Target, a glutamate ligase domain-containing protein from Lactobacillaceae (possibly one domain of it): TGVKHRIQYLETIDGRRVYNDSKATNVEAATVALNAFDQPIVWLAGGLDRGLPMDALTPLVKKHVKSMVVFGQTAPLMAKIAKDAGVPVQTTENVMTAVPLAYEVSRPGDVILLSPAAASWDQYPNFEVRGDDFIKAVNQLKATVESGDK

Starting binder, a 125-residue nanobody: QVQLVESGGGLVQAGGSLRLACIASGRTSSIIGMAWFRQAPGKEREFVAAIRWVGDDTYYGESVKGRFTISRDNAKNTVYLQMNRLKPEDTAVYFCAAIFDEGDTYDSPSDYDFWGQGTQVTVSS

Predicted complex (target, then binder):
């Protein structure tokens, strides 16, 4: 594997490849991650609202993203981007709650990507803690899916 | 494209107080946090204090906690460091730093994008 929290492959769960890009604390880093895959992306995003425009993401969402799960202070702005791009969106509390929602809307062959495009400071001390919570949620999802439990 | 200018340094007796200011100019709207570091001769830069714009969360180095207070005035793009109960060990050049994006931590010089020229604080015994 490469750098932890930077487009980090974590797991394949029932055909969905899962990547952790918690280090994507800005739009430019998230742009790199969204452009990194040919497969449809279920995109988990959100964090600290800096009062800056994020509408440059709309064309990328149209091109790469099949569904969004959003959280944090930027969730309303991200939901608007999803609507403008014609992409389904769900709002949730945090990365832990976002993972099962992302799995539910995904299909085998999809990429599940955490690439927040925002700093973590609204909900976490740093992006590493955000990324570790995501990893924890992915491990919990894997256990649930592999056991066949409801 | 951000310039940081420190002021308020000087000579002070042990036990005394000083207030440093750091004025930011240029593209200040992108700043999400600012910090103070200090450097004594022959030593590496030491973290002193940091403040995040959102929530006004503050962080302090262990050697200054309880004695120094960081604060800000967004109307003037200014961050202050109130230094009380100064000790000779606080003698150093104090640098203001600003960050545009979240780094790995708040207390590492490598996480800060812009730096001021520094202001000397000398605490005599």
């Amino acid at each position: 594997t490469g750098v932890k929290h930077r487009i980090q492959y974590l797991e394949t769960i029932d055909g969905r490849r899962v990547y952790n890009d918690s280090k994507a604390t800005n739009v430019e880093a998230a742009t790199v991650a969204l452009n990194a895959f040919d497969q449809p992306i279920v995109w988990l995003a959100g964090g600290l609202d800096r009062g800056l425009p994020m509408d440059a993401l709309t064309p990328l969402v149209k091109k790469h993203v099949k569904s969004m799960v959003v959280f944090g202070q930027t969730a309303p702005l991200m939901a608007k981007i999803a609507k403008d791009a014609g992409v389904p969106v769900q709002t949730t509390e945090n990365v832990m709650t976002a993972v099962p929602l992302a799995y539910e809307v995904s299909r085998p062959g999809d990429v599940i990507l955490l690439s927040p495009a925002a700093a973590s400071w609204d909900q976490y001390p740093n992006f590493e803690v955000r990324g570790d919570d995501f990893i924890k949620a992915v491990n919990q999802l894997k256990a649930t899916v592999e056991s066949g439990d409801k | 494209q951000v310039q940081l200018v420190e002021s308020g340094g000087g000579l002070v007796q042990a036990g005394g107080s000083l207030r440093l200011a750091c004025i930011a100019s240029g593209r200040t709207s992108s700043i999400i946090g600012m910090a103070w570091f200090r450097q004594a001769p022959g030593k590496e830069r030491e973290f002193v204090a940091a403040i995040r714009w959102v929530g006004d969360d503050t962080y302090y180095g262990e050697s200054v906690k309880g004695r120094f207070t960081i604060s800000r005035d967004n109307a003037k793009n200014t961050v202050y460091l109130q230094m009380n109960r100064l000790k000779p060990e606080d003698t150093a050049v104090y640098f203001c730093a600003a960050i545009f994006d979240e780094g790995d931590t708040y207390d590492s010089p490598s996480d800060y994008d812009f730096w001021g020229q520094g202001t000397q604080v000398t605490v005599s015994s």

The site consisted mostly of target loops, with F127 on a helix. The binder's CDR3 made most of the contacts: E102 lay among the target's T25, A119, S120, W121, N126 and F127, while D101 met T25 and N26. CDR1 and CDR2 added contacts with the target's L48, R50, W121 and P125. Residues are numbered sequentially along each chain, without an antibody numbering scheme, and every change is in the binder. All structures and binding outcomes were computed, and none was measured.

## Candidate 1

In a word, the prediction for I32N with D101S was worse, and by a wide margin. I32 in CDR1 had packed against the target's R50 and W121, and D101 had hydrogen-bonded to T25 and N26. Asparagine is less hydrophobic and serine lacks aspartate's reach and charge, so either could have been responsible. No reliable pose emerged to show new contacts.

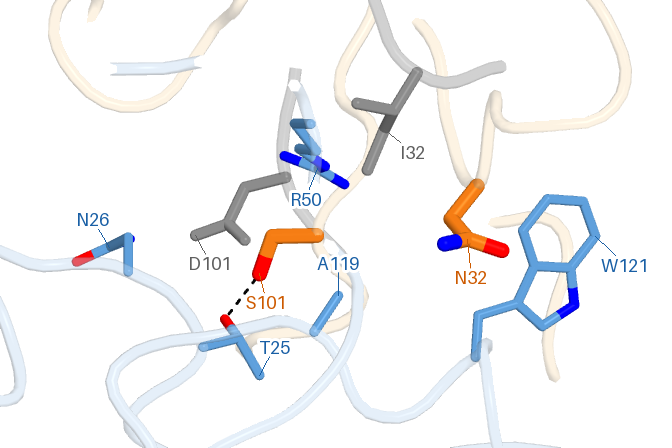
D101S and I32N near the target's T25, N26, R50 and W121, with old side chains gray, new ones orange and target residues blue. Only one of the repeated predictions is pictured each time, with dashes for its possible hydrogen bonds; only those that persist from model to model count as bonds in the text.

## Candidate 2

Following D101L and E102W, the modelled complex showed severely impaired binding. E102 had hydrogen-bonded to the backbone of the target's S120 and F127, and also to the S120 and W121 side chains. Neither leucine nor tryptophan can accept hydrogen bonds as a carboxylate does, which may explain why the binder found no settled position.

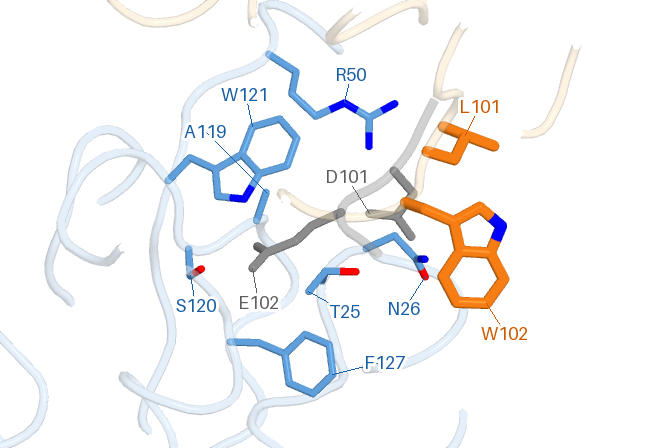
E102W and D101L, laid onto the earlier pose, near the target's T25, N26, S120 and W121.

## Candidate 3

Compared with the best design so far, R52Y with F100R was predicted to reduce affinity sharply, leaving the pose uncertain. The binder's R52, in CDR2, had rested on the target's W121 and hydrogen-bonded to the P125 backbone, a reach tyrosine might not match. F100 in CDR3 had bonded through its backbone to the target's R50, so an arginine there may also have brought like charges together.

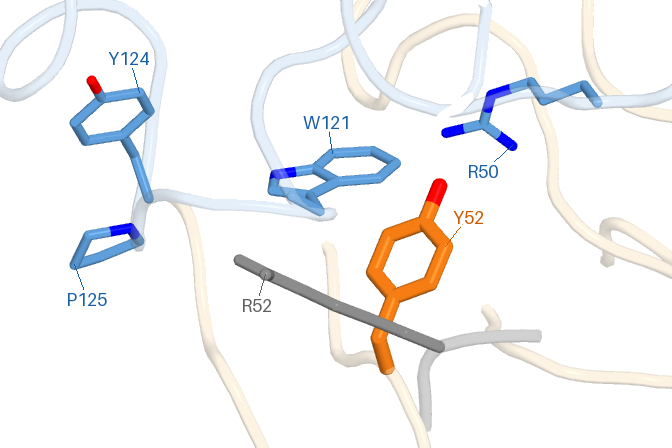
R52Y beside the target's R50, W121, Y124 and P125.

## Candidate 4

I99M with E102L was flagged for a steep drop in predicted affinity and gave no dependable pose. I99 in CDR3 had made no steady target contact, which made E102L the likelier cause. Leucine offers packing but none of glutamate's side-chain hydrogen bonds.

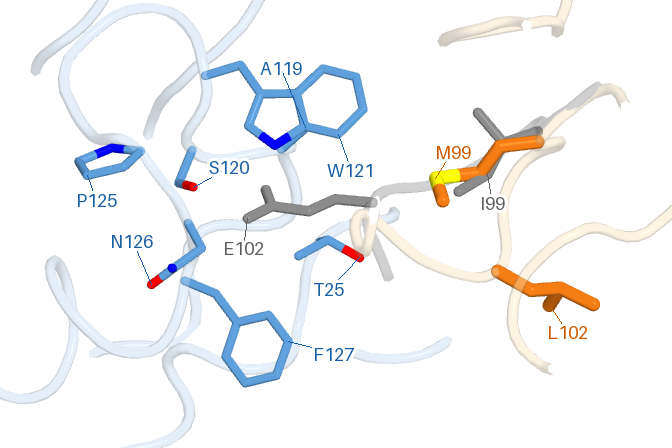
E102L and I99M, laid onto the earlier pose, with the target's T25, S120, W121 and F127.

## Candidate 5

The V54M, D101N and D104E changes hurt predicted binding badly. V54 in CDR2 had packed on the target's L48, and D104 in CDR3 on F127. Both replacements were longer, while asparagine at 101 kept aspartate's shape without its charge. Even these mild substitutions left no trustworthy pose, though their effects could not be separated.

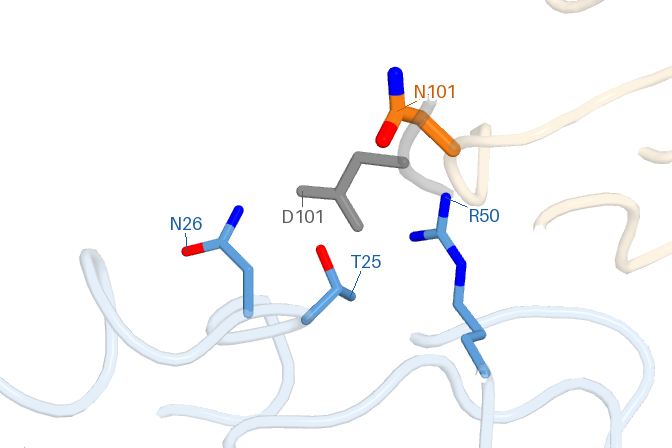
D101N beside the target's T25, N26 and R50.

## Candidate 6

In the V54W, F100Y and D101V variant, the modelled interaction was greatly weakened, and the binder could not be placed reliably. Tryptophan may have been too large for valine's spot against the target's L48, and valine at 101 had no polar group for T25 and N26. F100Y added only a hydroxyl to a residue that had bonded through its backbone.

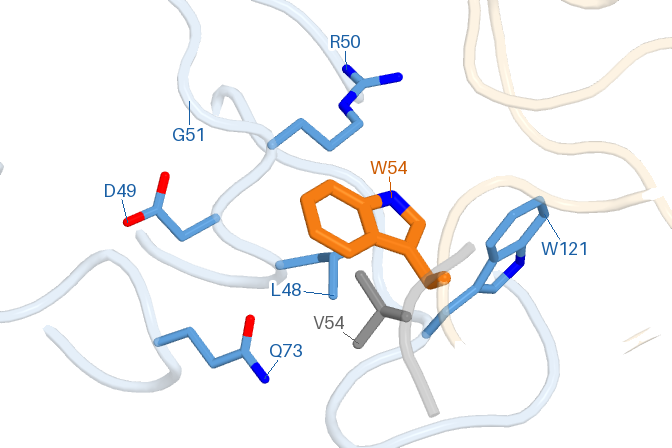
V54W near the target's L48, D49, R50 and W121.

## Candidate 7

R52F with E102Y could be summed up as far worse in prediction, with no convincing pose. Both original residues had combined packing on the target's W121 with hydrogen bonds to target backbone. Aromatic rings might supply the packing, but probably could not reproduce those bonds.

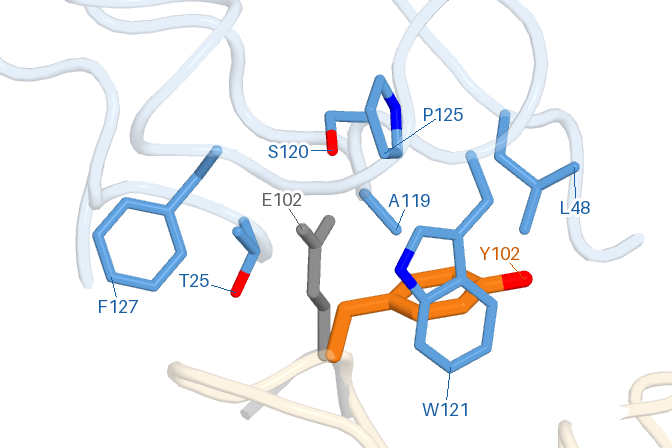
E102Y, laid onto the earlier pose, among the target's T25, S120, W121 and F127.

## Candidate 8

After I99V and D101Y, computed binding was heavily impaired and the pose was unresolved. The first change trimmed one carbon from a residue with no steady contact. The second put a large ring where a small acid had bonded to the target's T25 and N26, making it the more plausible cause.

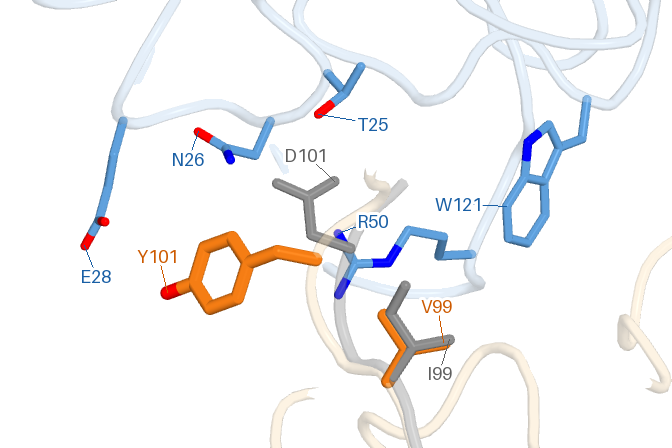
D101Y and I99V, laid onto the earlier pose, with the target's T25, N26, E28 and R50.

## Candidate 9

V54P with E102Q was expected to bind far more weakly than the best design so far, and no firm pose was found. Glutamine keeps glutamate's length but replaces one acceptor with a donor and loses the charge, a likely poor match for the backbone NH groups of the target's S120 and F127. Proline could also have distorted CDR2 near the target's L48, so the charge was not tested alone.

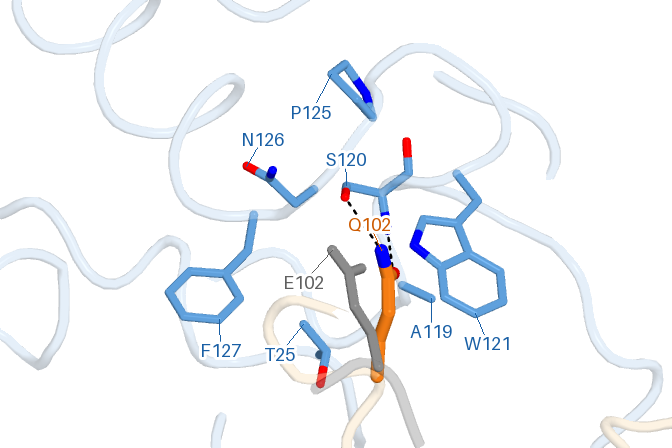
E102Q among the target's T25, S120, W121, N126 and F127.

## Candidate 10

For D101W, E102G and D104H, predicted affinity went far down. Three CDR3 acids disappeared together: the one bonded to the target's T25 and N26, the one bonded around S120, and the one resting on F127. That loss, including the whole side chain at 102, probably explained the lack of a credible pose.

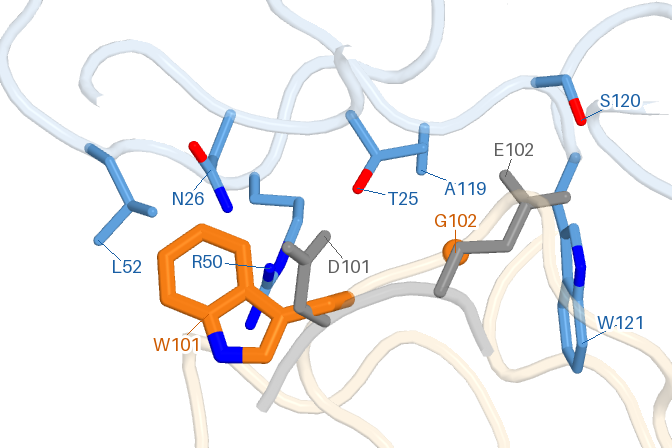
E102G and D101W near the target's T25, N26, S120 and W121.

## Candidate 11

The S30L, I32L and G103P changes helped predicted binding. In CDR1, S30 had only grazed the target's R50, whereas L30 made a backbone hydrogen bond to it and packed on the target's L52. L32 kept isoleucine's packing on R50 and W121. In CDR3, G103 had brushed F127, but P103 packed on W121 and may have stiffened the loop. E102 lost its packing on A119.

The added nonpolar contacts plausibly outweighed that loss, although no single change could be credited. All three were carried forward.

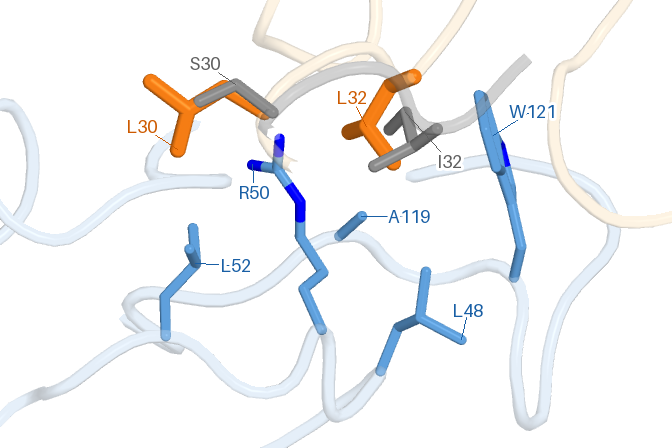
I32L and S30L beside the target's L48, R50, L52 and W121.

## Candidate 12

In the S29T and F100S variant, the modelled interaction was roughly preserved. T29 in CDR1, like serine, only skimmed the target's R50 and L52, and the binder's L30 lost its packing on L52. S100 kept the backbone bond to R50, suggesting that the phenyl ring was dispensable. Neither change was kept.

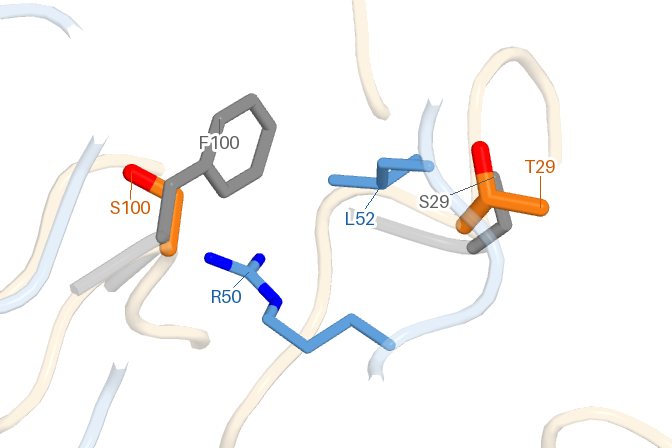
F100S and S29T near the target's R50 and L52.

## Candidate 13

The short verdict on L30R with P103G was much worse predicted binding, with no reliable pose. L30 had bonded to the target's R50 and packed on L52, so arginine may have been repelled by the first and poorly suited to the second. Glycine at 103 also removed the ring that had rested on W121.

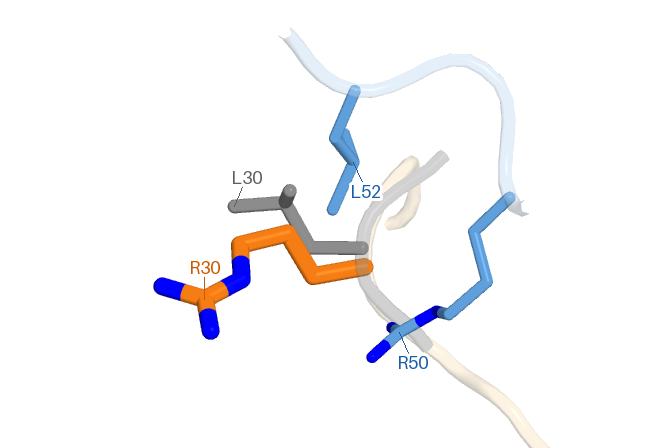
L30R beside the target's R50 and L52.

## Candidate 14

Following F100L and P103G, the modelled complex showed impaired binding. L100 kept the backbone bond to the target's R50, but G103 gave up proline's packing on W121 and only brushed F127. The contacts pointed to the lost proline, though F100L could have contributed. This drop was smaller than that of candidate 13, which shared P103G, suggesting that L30R had done harm of its own.

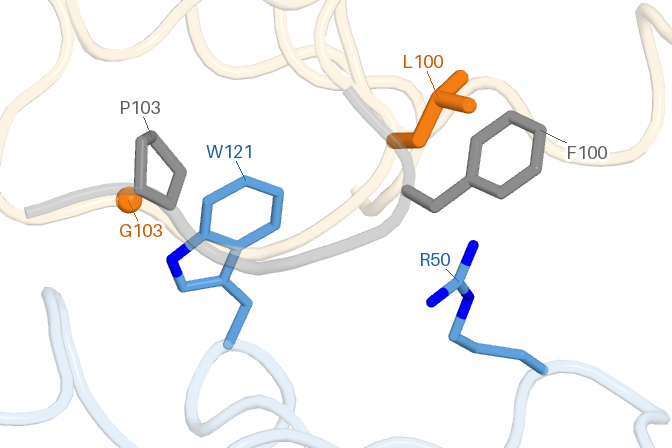
P103G and F100L with the target's R50 and W121.

## Candidate 15

Compared with the best design so far, S29L with F100D was predicted to enhance affinity. L29 still made only glancing contact with the target's R50 and L52, D100 kept the backbone bond to R50, and L30 lost its packing on L52. These contacts did not explain the gain. Aspartate's charge might have complemented R50, but no salt bridge was seen. Both changes were carried forward.

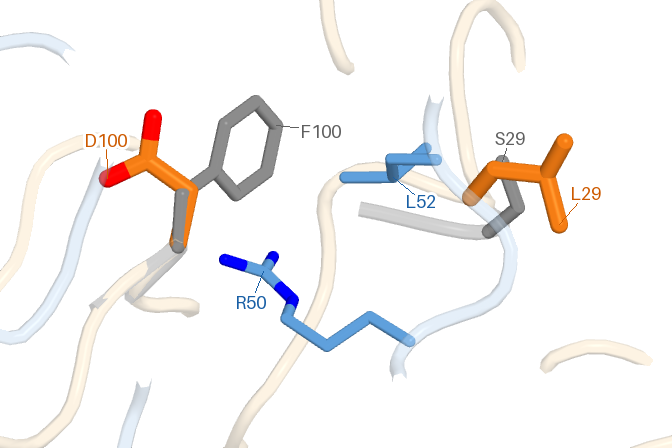
F100D and S29L near the target's R50 and L52.

## Candidate 16

I99L with D113A registered a rise in predicted affinity. Neither CDR3 position made steady target contact before or after, but the binder's L29 now packed on the target's L52. An indirect adjustment of the loops was possible, though the contacts did not establish a cause. Both changes were kept.

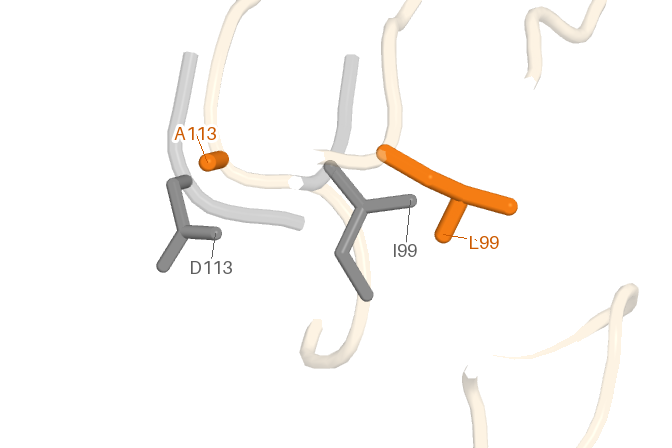
I99L and D113A, with no target residue close enough to be drawn.

## The resulting design

Candidate 16 was the best overall: QVQLVESGGGLVQAGGSLRLACIASGRTLLILGMAWFRQAPGKEREFVAAIRWVGDDTYYGESVKGRFTISRDNAKNTVYLQMNRLKPEDTAVYFCAALDDEPDTYDSPSDYAFWGQGTQVTVSS

It carried S29L, S30L, I32L, I99L, F100D, G103P and D113A, and was predicted to bind far better than the start, with a confidently modelled interface. The binder's D104, which had originally packed on the target's F127, now formed a salt bridge with K23.

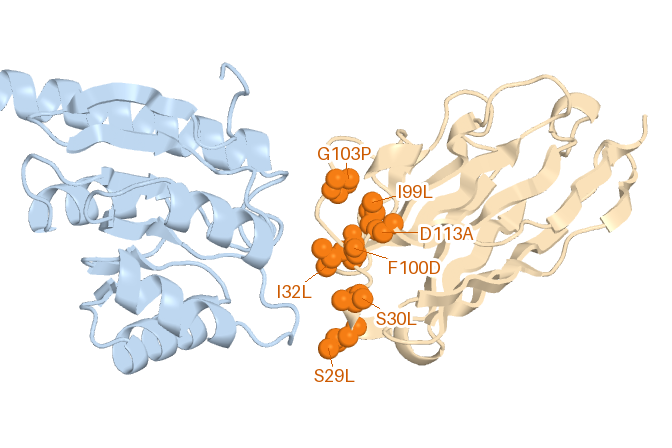
The whole final complex, with the target pale blue, the binder pale orange and side chains that differ from the start as orange spheres.

## What the target wanted

The predictions favored an acidic CDR3 core: D101 bonded to the target's T25 and N26, E102 bonded to S120, W121 and F127, and D104 paired with K23. Every candidate that replaced D101 or E102 fared far worse, even with the matching amide, although each also carried other changes.

Around that core, they favored nonpolar packing, with leucines at binder positions 29, 30 and 32 along the target's L52, R50 and W121, and proline at 103 against W121. The binder's R52, which also rested on W121 and bonded to P125, was best left in place. Position 100 held R50 through its backbone with phenylalanine, serine, leucine or aspartate, and the best design used aspartate.

Beyond losing the core acids, the choices to avoid were arginine near the target's R50, aromatics at binder position 52 and a return to glycine at 103. Replacing V54 also appeared only in much poorer candidates. All of these warnings came from combined changes, so none was established in isolation.